The target is a BlaI/MecI/CopY family transcriptional regulator from Gammaproteobacteria. The site spans helices, strands and their connecting loops, and mixes lysines and glutamates with small nonpolar patches and exposed backbone.

Target sequence: MQLTNPELEILKLLWKEQPLTAKEIHTQLSGTVNWSYSSTRKTLERMGEKKLVSISLQENKNIYATKVSKVATLAKFAQDFAKRVLEIDGPIPAAMFTGSQILEKEEVEELEQLLNNAKRKKQSQ

The binder is a nanobody (VHH), starting from: QVQLQESGGGLVQAGGSLRLSCAVSGITVRSSTVYWYRQAPGKQRELVAIITENGKAVYADSAKGRFTISRDNTKNTVYLQMDNLKPEDTAVYYCNAAWMQEDYWGQGTQVTVSS

In silico complex, binder last:
């Protein structure tokens, strides 16, 4: 599934602070994306249709949480970029993720495990 | 193949406690947002609690102060501790995990609270 830039920004926000209401999401996006509240709501509706977020009711308001794992999503992006853009068939070094402001140390370790597990599934019985 | 299995339901007197378990296989609960929902007969399924990838717990108003969601990453299991149970908590409780744009549901466990 392809992500638009606004969809990615919403996912990055949710991975940090989920679940959130549409108003909370819009408020926190105002410094990053120059959108109306209506645009934020339409994007969230589309993300629900694309199964990127789940929508639940709390206190008569929709709340949103991700349906895609942060680490698994980033692993897919890294593998796709390495294969399609850099034409690399080998392992992706952990140094690629050093200095990330969205990945914690534990998440980098989990990301490395996901990338290594993909190799092991190819080789294991 | 991703599978979720709830357990720990049953009959309990009002004021009592139960601990529900959601055993997960096929995905890592640390990397998933896991939800507890419940559905009473004739009513819509409602959210009870969420535990996010970062371990943040969020509760519906009906659950705040009485229920605690937690997880054990070594057992790949999510728990819902339910204290001070009331007859209105009677429902089938479901765990749900969202991963890679798919919803995975367990079959549910019945919780019945007698007055």
């Amino acid at each position: 599934m392809q992500l638009t830039n606004p969809e990615l920004e919403i996912l990055k926000l949710l991975w940090k602070e989920q679940p959130l209401t549409a108003k909370e999401i819009h408020t926190q996006l105002s410094g990053t994306v120059n959108w109306s509240y209506s645009s934020t709501r339409k994007t969230l509706e589309r993300m629900g249709e694309k199964k990127l977020v789940s929508i639940s009711l709390q206190e008569n308001k929709n709340i949103y949480a991700t349906k895609v794992s942060k680490v698994a999503t980033l692993a897919k992006f890294a593998q796709d970029f390495a294969k399609r853009v850099l034409e690399i068939d080998g392992p992706i070094p952990a140094a690629m993720f050093t200095g990330s402001q969205i990945l914690e140390k534990e998440e980098v370790e989990e990301l490395e495990q996901l990338l290594n597990n993909a190799k092991r599934k190819k080789q294991s019985q | 193949q991703v599978q979720l299995q709830e357990s720990g339901g049953g009959l309990v007197q009002a004021g009592g406690s139960l601990r529900l378990s959601c055993a997960v296989s096929g995905i890592t609960v640390r990397s998933s947002t896991v939800y507890w929902y419940r559905q009473a007969p004739g009513k819509q399924r409602e959210l009870v609690a969420i535990i996010t990838e970062n371990g943040k717990a969020v509760y519906a108003d009906s659950a705040k102060g009485r229920f605690t969601i937690s997880r054990d990453n070594t057992k790949n299991t999510v728990y819902l501790q339910m204290d001070n149970l009331k007859p209105e908590d009677t429902a089938v409780y479901y765990c749900n995990a969202a991963w890679m744009q798919e919803d995975y549901w367990g079959q549910g466990t019945q919780v019945t609270v007698s007055s």

Every structure and change in binding described here comes from computation, and none has been measured. Numbering runs sequentially along each chain and follows no antibody scheme. Each candidate is built on and compared with the parent sequence, meaning the best design so far. Residues belong to the binder unless marked as the target's.

## Candidate 1

Gln101Glu, in CDR3, is predicted to bind worse. The glutamine rests against target Met1 and Leu52 and hydrogen-bonds to the backbone of target Lys50. The candidate has no reliable pose, but glutamate cannot donate a hydrogen bond as the amide can, which may explain the loss. The parent sequence stays.

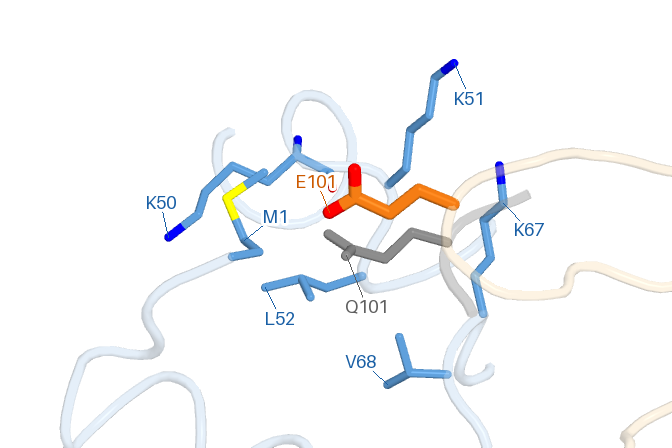
Gln101Glu laid onto the parent's pose, with the old side chain gray, the new one orange, and target residues including Met1, Lys50 and Leu52 blue. Each close-up shows one of several predicted models, with close polar atoms joined by dashes; the text counts only contacts that most of the models share.

## Candidate 2

With Glu53Trp/Asn54Trp in CDR2, predicted binding is much weaker. Glu53 hydrogen-bonds to target Ser69 and the backbone of target Lys70, while Asn54 grazes target Trp15 and Lys16. Two indole rings may be too bulky here, although the candidate's placement is uncertain and the effects cannot be separated. Neither is kept.

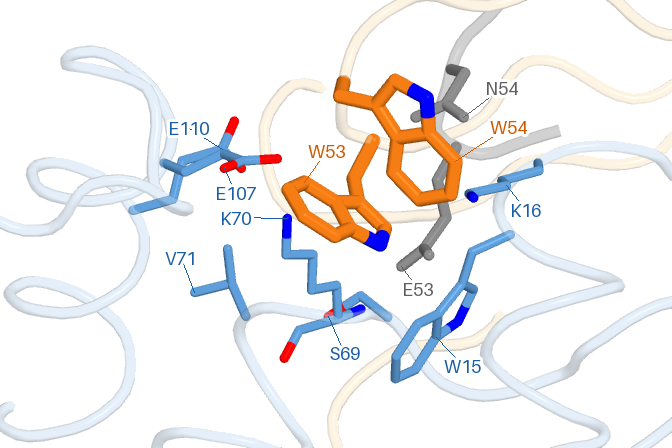
Glu53Trp/Asn54Trp near target Trp15, Lys16, Ser69 and Lys70.

## Candidate 3

Ser31Leu/Asp103Tyr leaves predicted binding about unchanged. In CDR1, leucine keeps the backbone hydrogen bond to target Ser69 and trades serine's bond to target Glu110 for packing against target Val71 and Glu110. In CDR3, tyrosine replaces the salt bridge to target Lys67 with a hydrogen bond and packing. These exchanges may balance, and the pair is set aside.

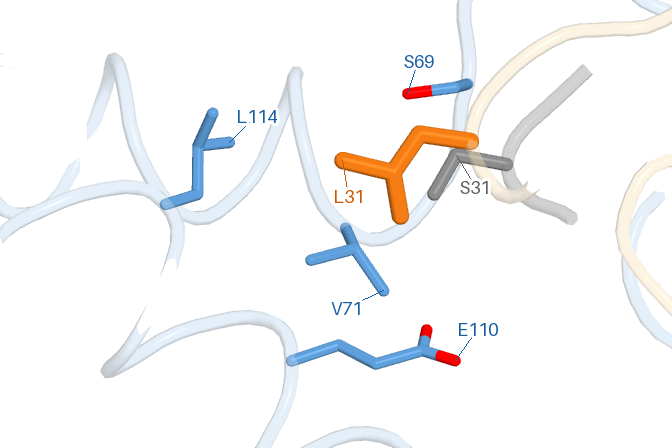
Ser31Leu beside target Ser69, Val71 and Glu110.

## Candidate 4

Arg30Lys/Ala98Leu sharply reduces predicted binding and is dropped. Arg30, in CDR1, only skims target Glu106 and Glu110, whereas Ala98, in CDR3, sits against target Lys67. Crowding by the larger leucine is plausible, but there is no dependable pose or single replacement to confirm it.

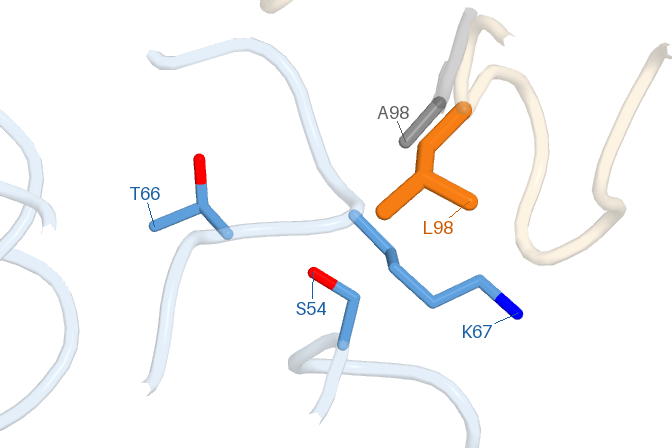
Ala98Leu laid onto the parent's pose, near target Ser54, Thr66 and Lys67.

## Candidate 5

Tyr59Lys, in CDR2, is predicted to bind about as well as the parent sequence. The backbone hydrogen bond from position 59 to target Gln58 fades to a marginal contact, while framework Asp61 gains packing against that glutamine, perhaps in compensation. The aromatic ring seems dispensable, but the replacement is not adopted.

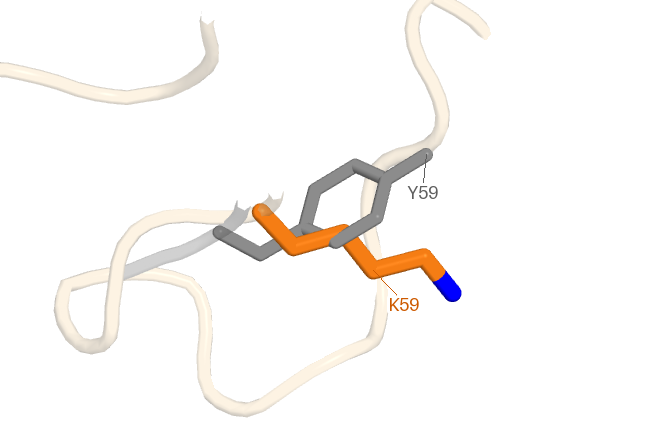
Tyr59Lys, with no target residue close enough to draw.

## Candidate 6

For Tyr35Lys/Glu102Pro, predicted binding is essentially unchanged. Tyr35, in CDR1, touches and hydrogen-bonds to target Ser54; lysine bonds to the backbone of target Thr66 instead. Position 102, in CDR3, has no lasting contact either way.

Elsewhere, Trp99 gains a backbone hydrogen bond with target Ser69 and Ala98 meets target Val68, but Thr52 loses its packing against target Gln18 and Glu53 nears the like-charged target Glu107. Gains and losses appear to cancel, and the parent sequence stays.

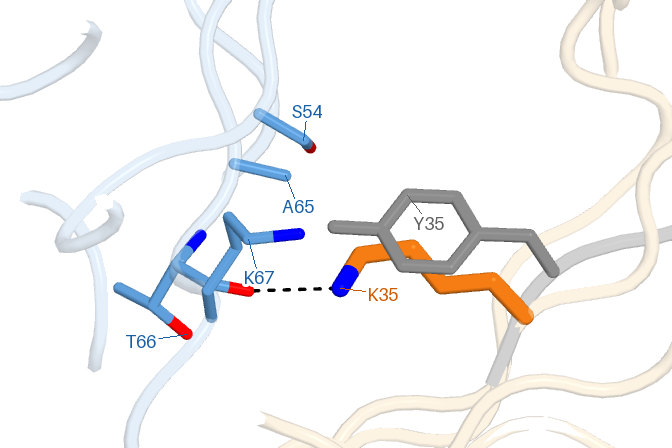
Tyr35Lys beside target Ser54, Thr66 and Lys67.

## Candidate 7

Tyr59His/Met100Asp is predicted to bind better. Histidine preserves the backbone hydrogen bond to target Gln58. In CDR3, where methionine leans on target Lys76, aspartate forms a salt bridge with it and adds a backbone-to-backbone hydrogen bond with target Lys67. An acid plausibly suits this lysine-rich patch, though neither replacement can be credited alone. Both enter the parent sequence.

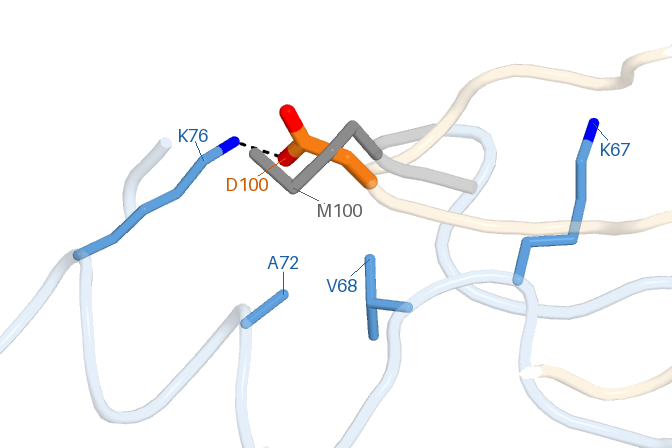
Met100Asp near target Lys67, Ala72 and Lys76.

## Candidate 8

With Val34Met/Thr52Gly, predicted binding is improved. Position 34, in CDR1, has no persistent target contact before or after. In CDR2, glycine gives up most of threonine's contact with target Gln18. Their neighbours gain hydrogen bonds to the target backbone, Thr33 to target Thr66 and Asn54 to target Gln18, suggesting that the pair lets the loops settle differently. Both are carried forward.

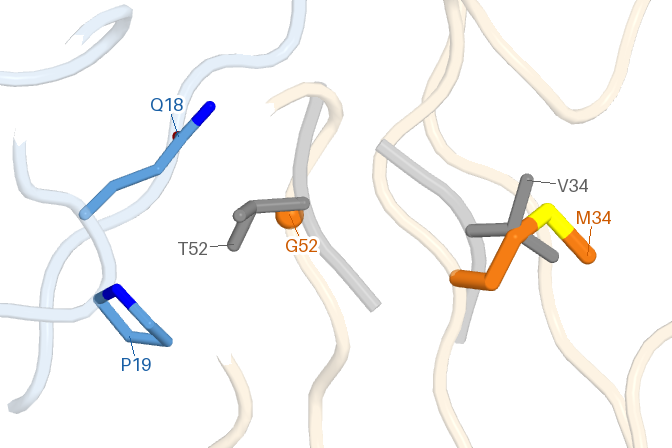
Val34Met/Thr52Gly with target Gln18 and Pro19.

## Candidate 9

Ser31Val/Thr33Lys is predicted to bind far worse and is discarded. In this parent, Ser31 only brushes target Ser69 and Glu110, while its CDR1 neighbour Thr33 hydrogen-bonds to the backbone of target Thr66. A long, charged lysine may not fit in threonine's place, but the candidate cannot be placed reliably and valine may also contribute.

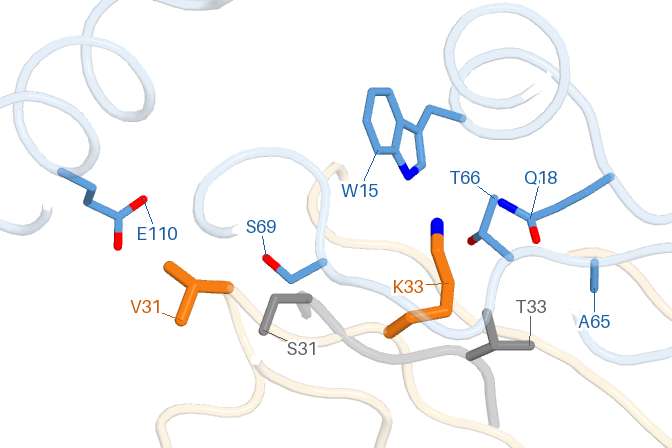
Ser31Val/Thr33Lys near target Gln18, Thr66, Ser69 and Glu110.

## Candidate 10

Asp100Leu makes little difference to predicted binding. The salt bridge to target Lys76 and backbone bond with target Lys67 give way to nonpolar contact with target Met1 and Ala72. Thr28 and Ser31 gain hydrogen bonds to target Glu110 and Ser69, respectively, while Ile50, Asp61 and Gln101 lose contacts. The salt bridge thus appears replaceable, although Asp100 stays in the parent sequence.

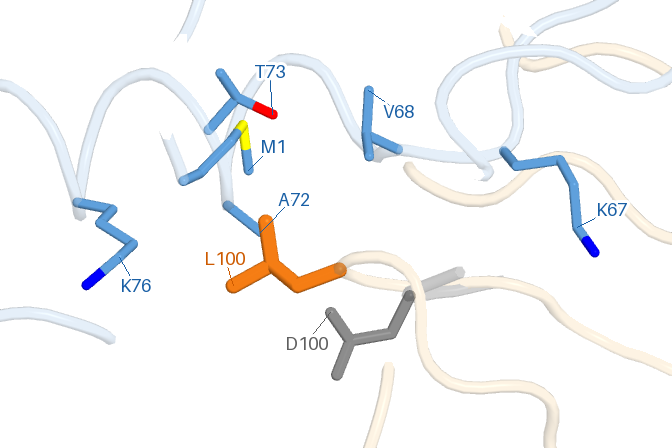
Asp100Leu among target Met1, Lys67, Ala72 and Lys76.

## Candidate 11

Predicted binding is much weaker for Gly52Leu/Asn54Gln. Gly52 hardly reaches target Gln18, but Asn54 hydrogen-bonds to the backbone of target Lys16 and Gln18. Added bulk at 52 or a longer amide at 54 could upset that geometry, though no trustworthy pose shows it. The pair is dropped.

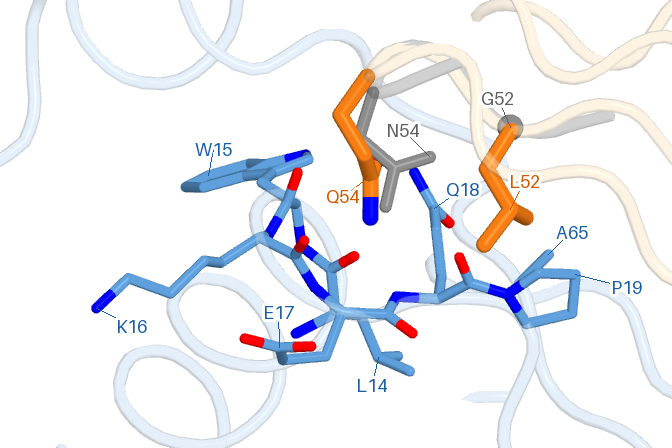
Gly52Leu/Asn54Gln laid onto the parent's pose, near target Lys16, Gln18 and Pro19.

## Candidate 12

Ala98Asn reduces predicted binding, so alanine stays. Both side chains lie against target Lys67, and the contacts do not explain the difference. Together with the earlier leucine-containing pair, the result suggests a preference for a small side chain here.

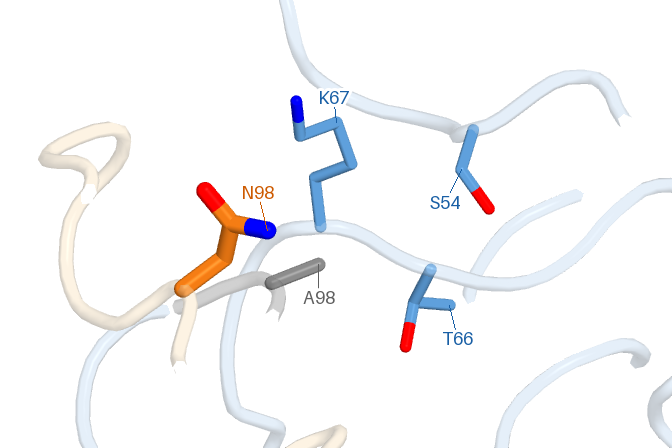
Ala98Asn beside target Ser54, Thr66 and Lys67.

## Candidate 13

Glu53Met/His59Tyr is predicted to bind far worse and is not kept. Glu53 hydrogen-bonds to the backbone of target Lys70, and the His59 backbone bonds to target Gln58. The new contacts are uncertain. Tyrosine makes the same bond as histidine in the starting design, so suspicion leans toward methionine, but this pair cannot establish that.

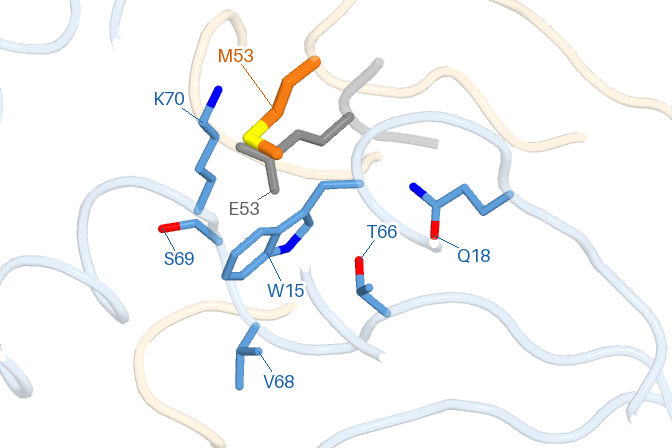
Glu53Met near target Trp15, Ser69 and Lys70.

## Candidate 14

With Ser31Asp/Asn54Tyr, predicted binding is greatly reduced. No convincing pose emerges, so the explanation is tentative. Aspartate puts a negative charge where serine lightly contacts target Glu110, and tyrosine removes the amide that suits the backbone of target Lys16 and Gln18. Either could be costly, and the parent sequence stays.

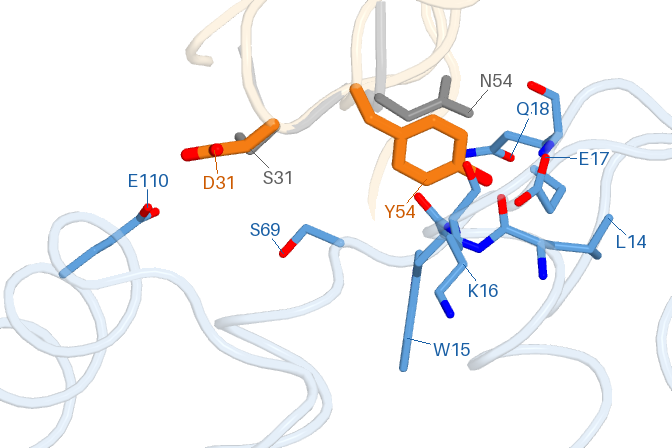
Ser31Asp/Asn54Tyr laid onto the parent's pose, near target Lys16, Gln18, Ser69 and Glu110.

## Candidate 15

Glu53Gln makes predicted binding much weaker. Glutamine still touches target Ser69 and removes the like-charge pairing with target Glu107. However, the hydrogen bond to the backbone of target Lys70 disappears, as does Asn54's bond to target Gln18. The carboxylate, a strong hydrogen-bond acceptor, seems worth more than any repulsion costs, and is retained.

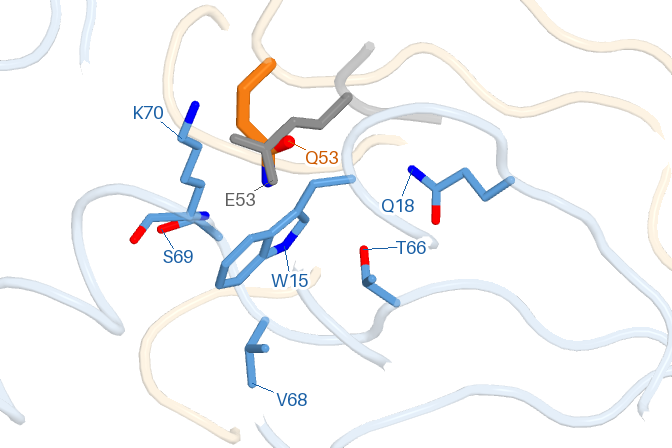
Glu53Gln beside target Gln18, Ser69 and Lys70.

## Candidate 16

Glu53Met alone is predicted to bind far worse. Methionine lies against target Trp15, Ser69 and Lys70, but the hydrogen bonds from position 53 to target Lys70 and from Asn54 to target Gln18 are again missing. Broader packing apparently cannot replace a polar anchor that may also position the neighbouring residue. Glu53 stays.

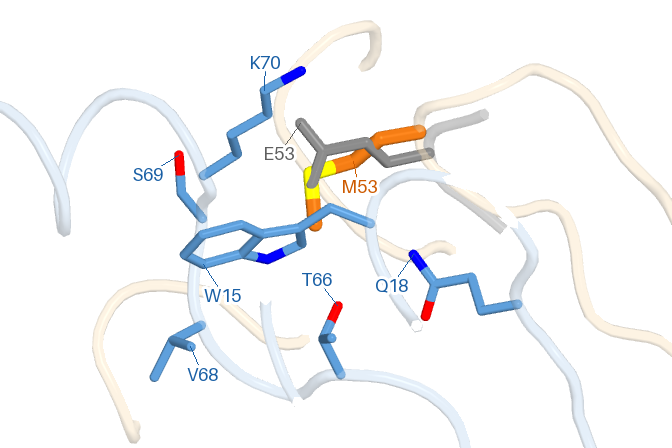
Glu53Met among target Trp15, Gln18, Ser69 and Lys70.

## Candidate 17

For Ile50Thr/Glu102Met, predicted binding is sharply reduced. Position 50, in CDR2, still meets target Pro19, and position 102 still grazes target Lys67. Tyr35 gains a hydrogen bond to the backbone of target Thr66, while Asn54 loses its bond to target Gln18. The smaller, more polar threonine may support CDR2 less well, but the direct contacts do not explain so large a loss. Neither replacement is kept.

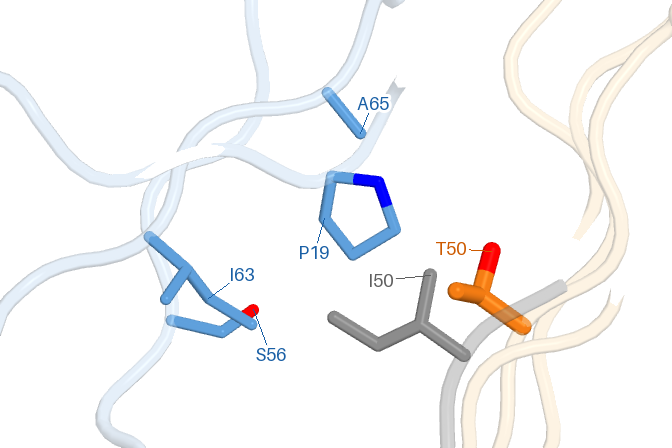
Ile50Thr near target Pro19, Ile63 and Ala65.

## Candidate 18

Asp103Tyr is predicted to bind worse and is dropped. The salt bridge to target Lys67 becomes packing against target Ser54 and Lys67, which seems a poor trade. In candidate 3, where predicted binding holds level, the tyrosine also hydrogen-bonds to that lysine, comes with Ser31Leu and sits in a different parent. Any of these could account for the contrast.

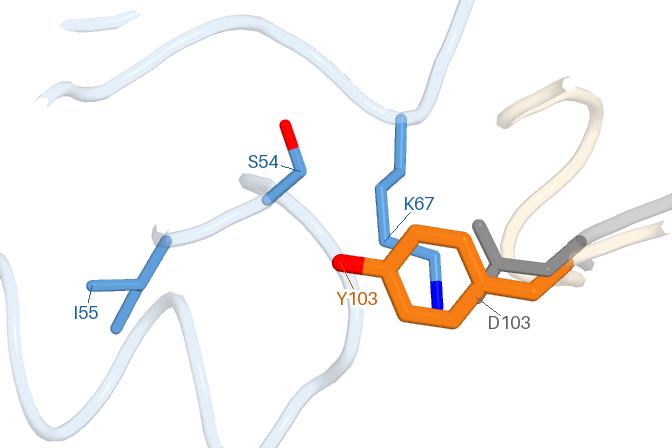
Asp103Tyr beside target Ser54, Ile55 and Lys67.

## Candidate 19

With Glu102Gly, predicted binding is stronger. Glutamate has only a glancing contact with target Lys67, and glycine has no steady partner. Elsewhere, Thr28 gains packing and a hydrogen bond with target Glu110, and the Ser31 backbone bonds to target Ser69. Thr33 loses its bond to the backbone of target Thr66, while Ile50 and Gln101 lose packing against target Pro19 and Lys51, respectively. The benefit looks indirect, perhaps because a more flexible CDR3 lets the binder reseat. The replacement is carried forward.

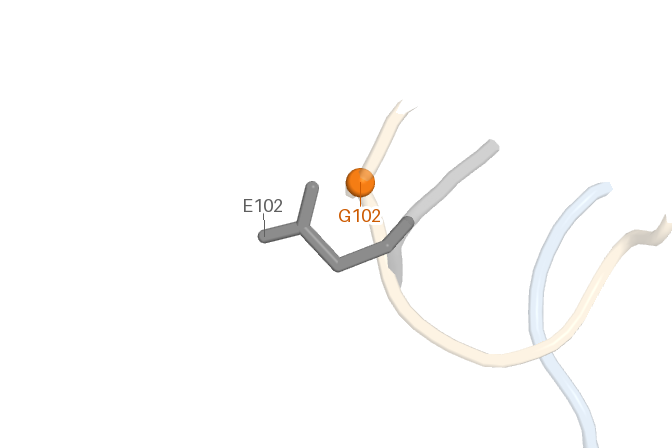
Glu102Gly with the old binder laid onto the new pose and no target residue close enough to draw.

## The resulting design

Candidate 19 is the best design overall. It carries Val34Met/Thr52Gly/Tyr59His/Met100Asp/Glu102Gly, has a confidently modelled interface, and is predicted to bind far better than the starting nanobody.

Final sequence: QVQLQESGGGLVQAGGSLRLSCAVSGITVRSSTMYWYRQAPGKQRELVAIIGENGKAVHADSAKGRFTISRDNTKNTVYLQMDNLKPEDTAVYYCNAAWDQGDYWGQGTQVTVSS

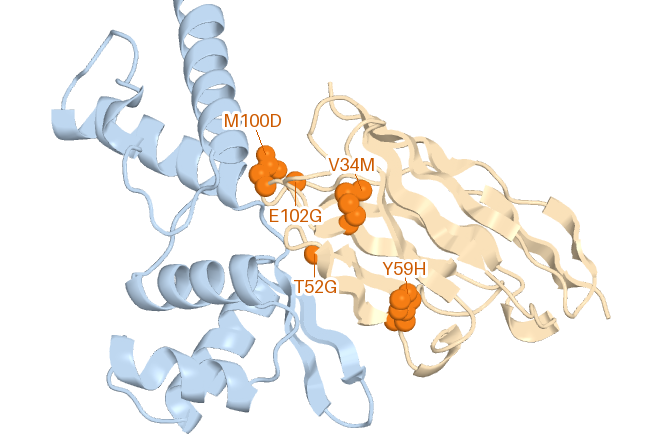
The whole final complex, with the target pale blue, the binder pale orange, and side chains that differ from the start as orange spheres.

## What this target wants

The predictions favor polar side chains in CDR2 that reach the target's exposed backbone. The clearest case is glutamate at 53, which bonds to target Lys70 and is matched by neither glutamine nor methionine. Asparagine at 54 bonds to target Lys16 and Gln18 and also seems worth preserving, though it is only replaced in pairs. Nearby, nonpolar Ile50 and Val58 cover target Ala65 and Pro19.

In CDR3, the predictions favor a small alanine at 98 against target Lys67, an amide at 101 for the backbone of target Lys50, and aspartate over tyrosine at 103. Position 100 accepts either aspartate or leucine. Trp99, which is never varied, lies against target Ser69, Ala72 and Leu114. CDR1 supplies hydroxyl-bearing residues in the final model: Thr28 and Ser31 for target Glu110, Thr33 for target Gln18 and Thr66, and Tyr35 for target Ser54.

Glycine is favored beside these contact residues, at 102 and, together with Met34, at 52, probably because it helps the loops settle. The predictions argue against enlarging residues 52 to 54 or 98, making 101 acidic, and giving up the Glu53 hydrogen bond to gain packing or relieve a like-charge contact.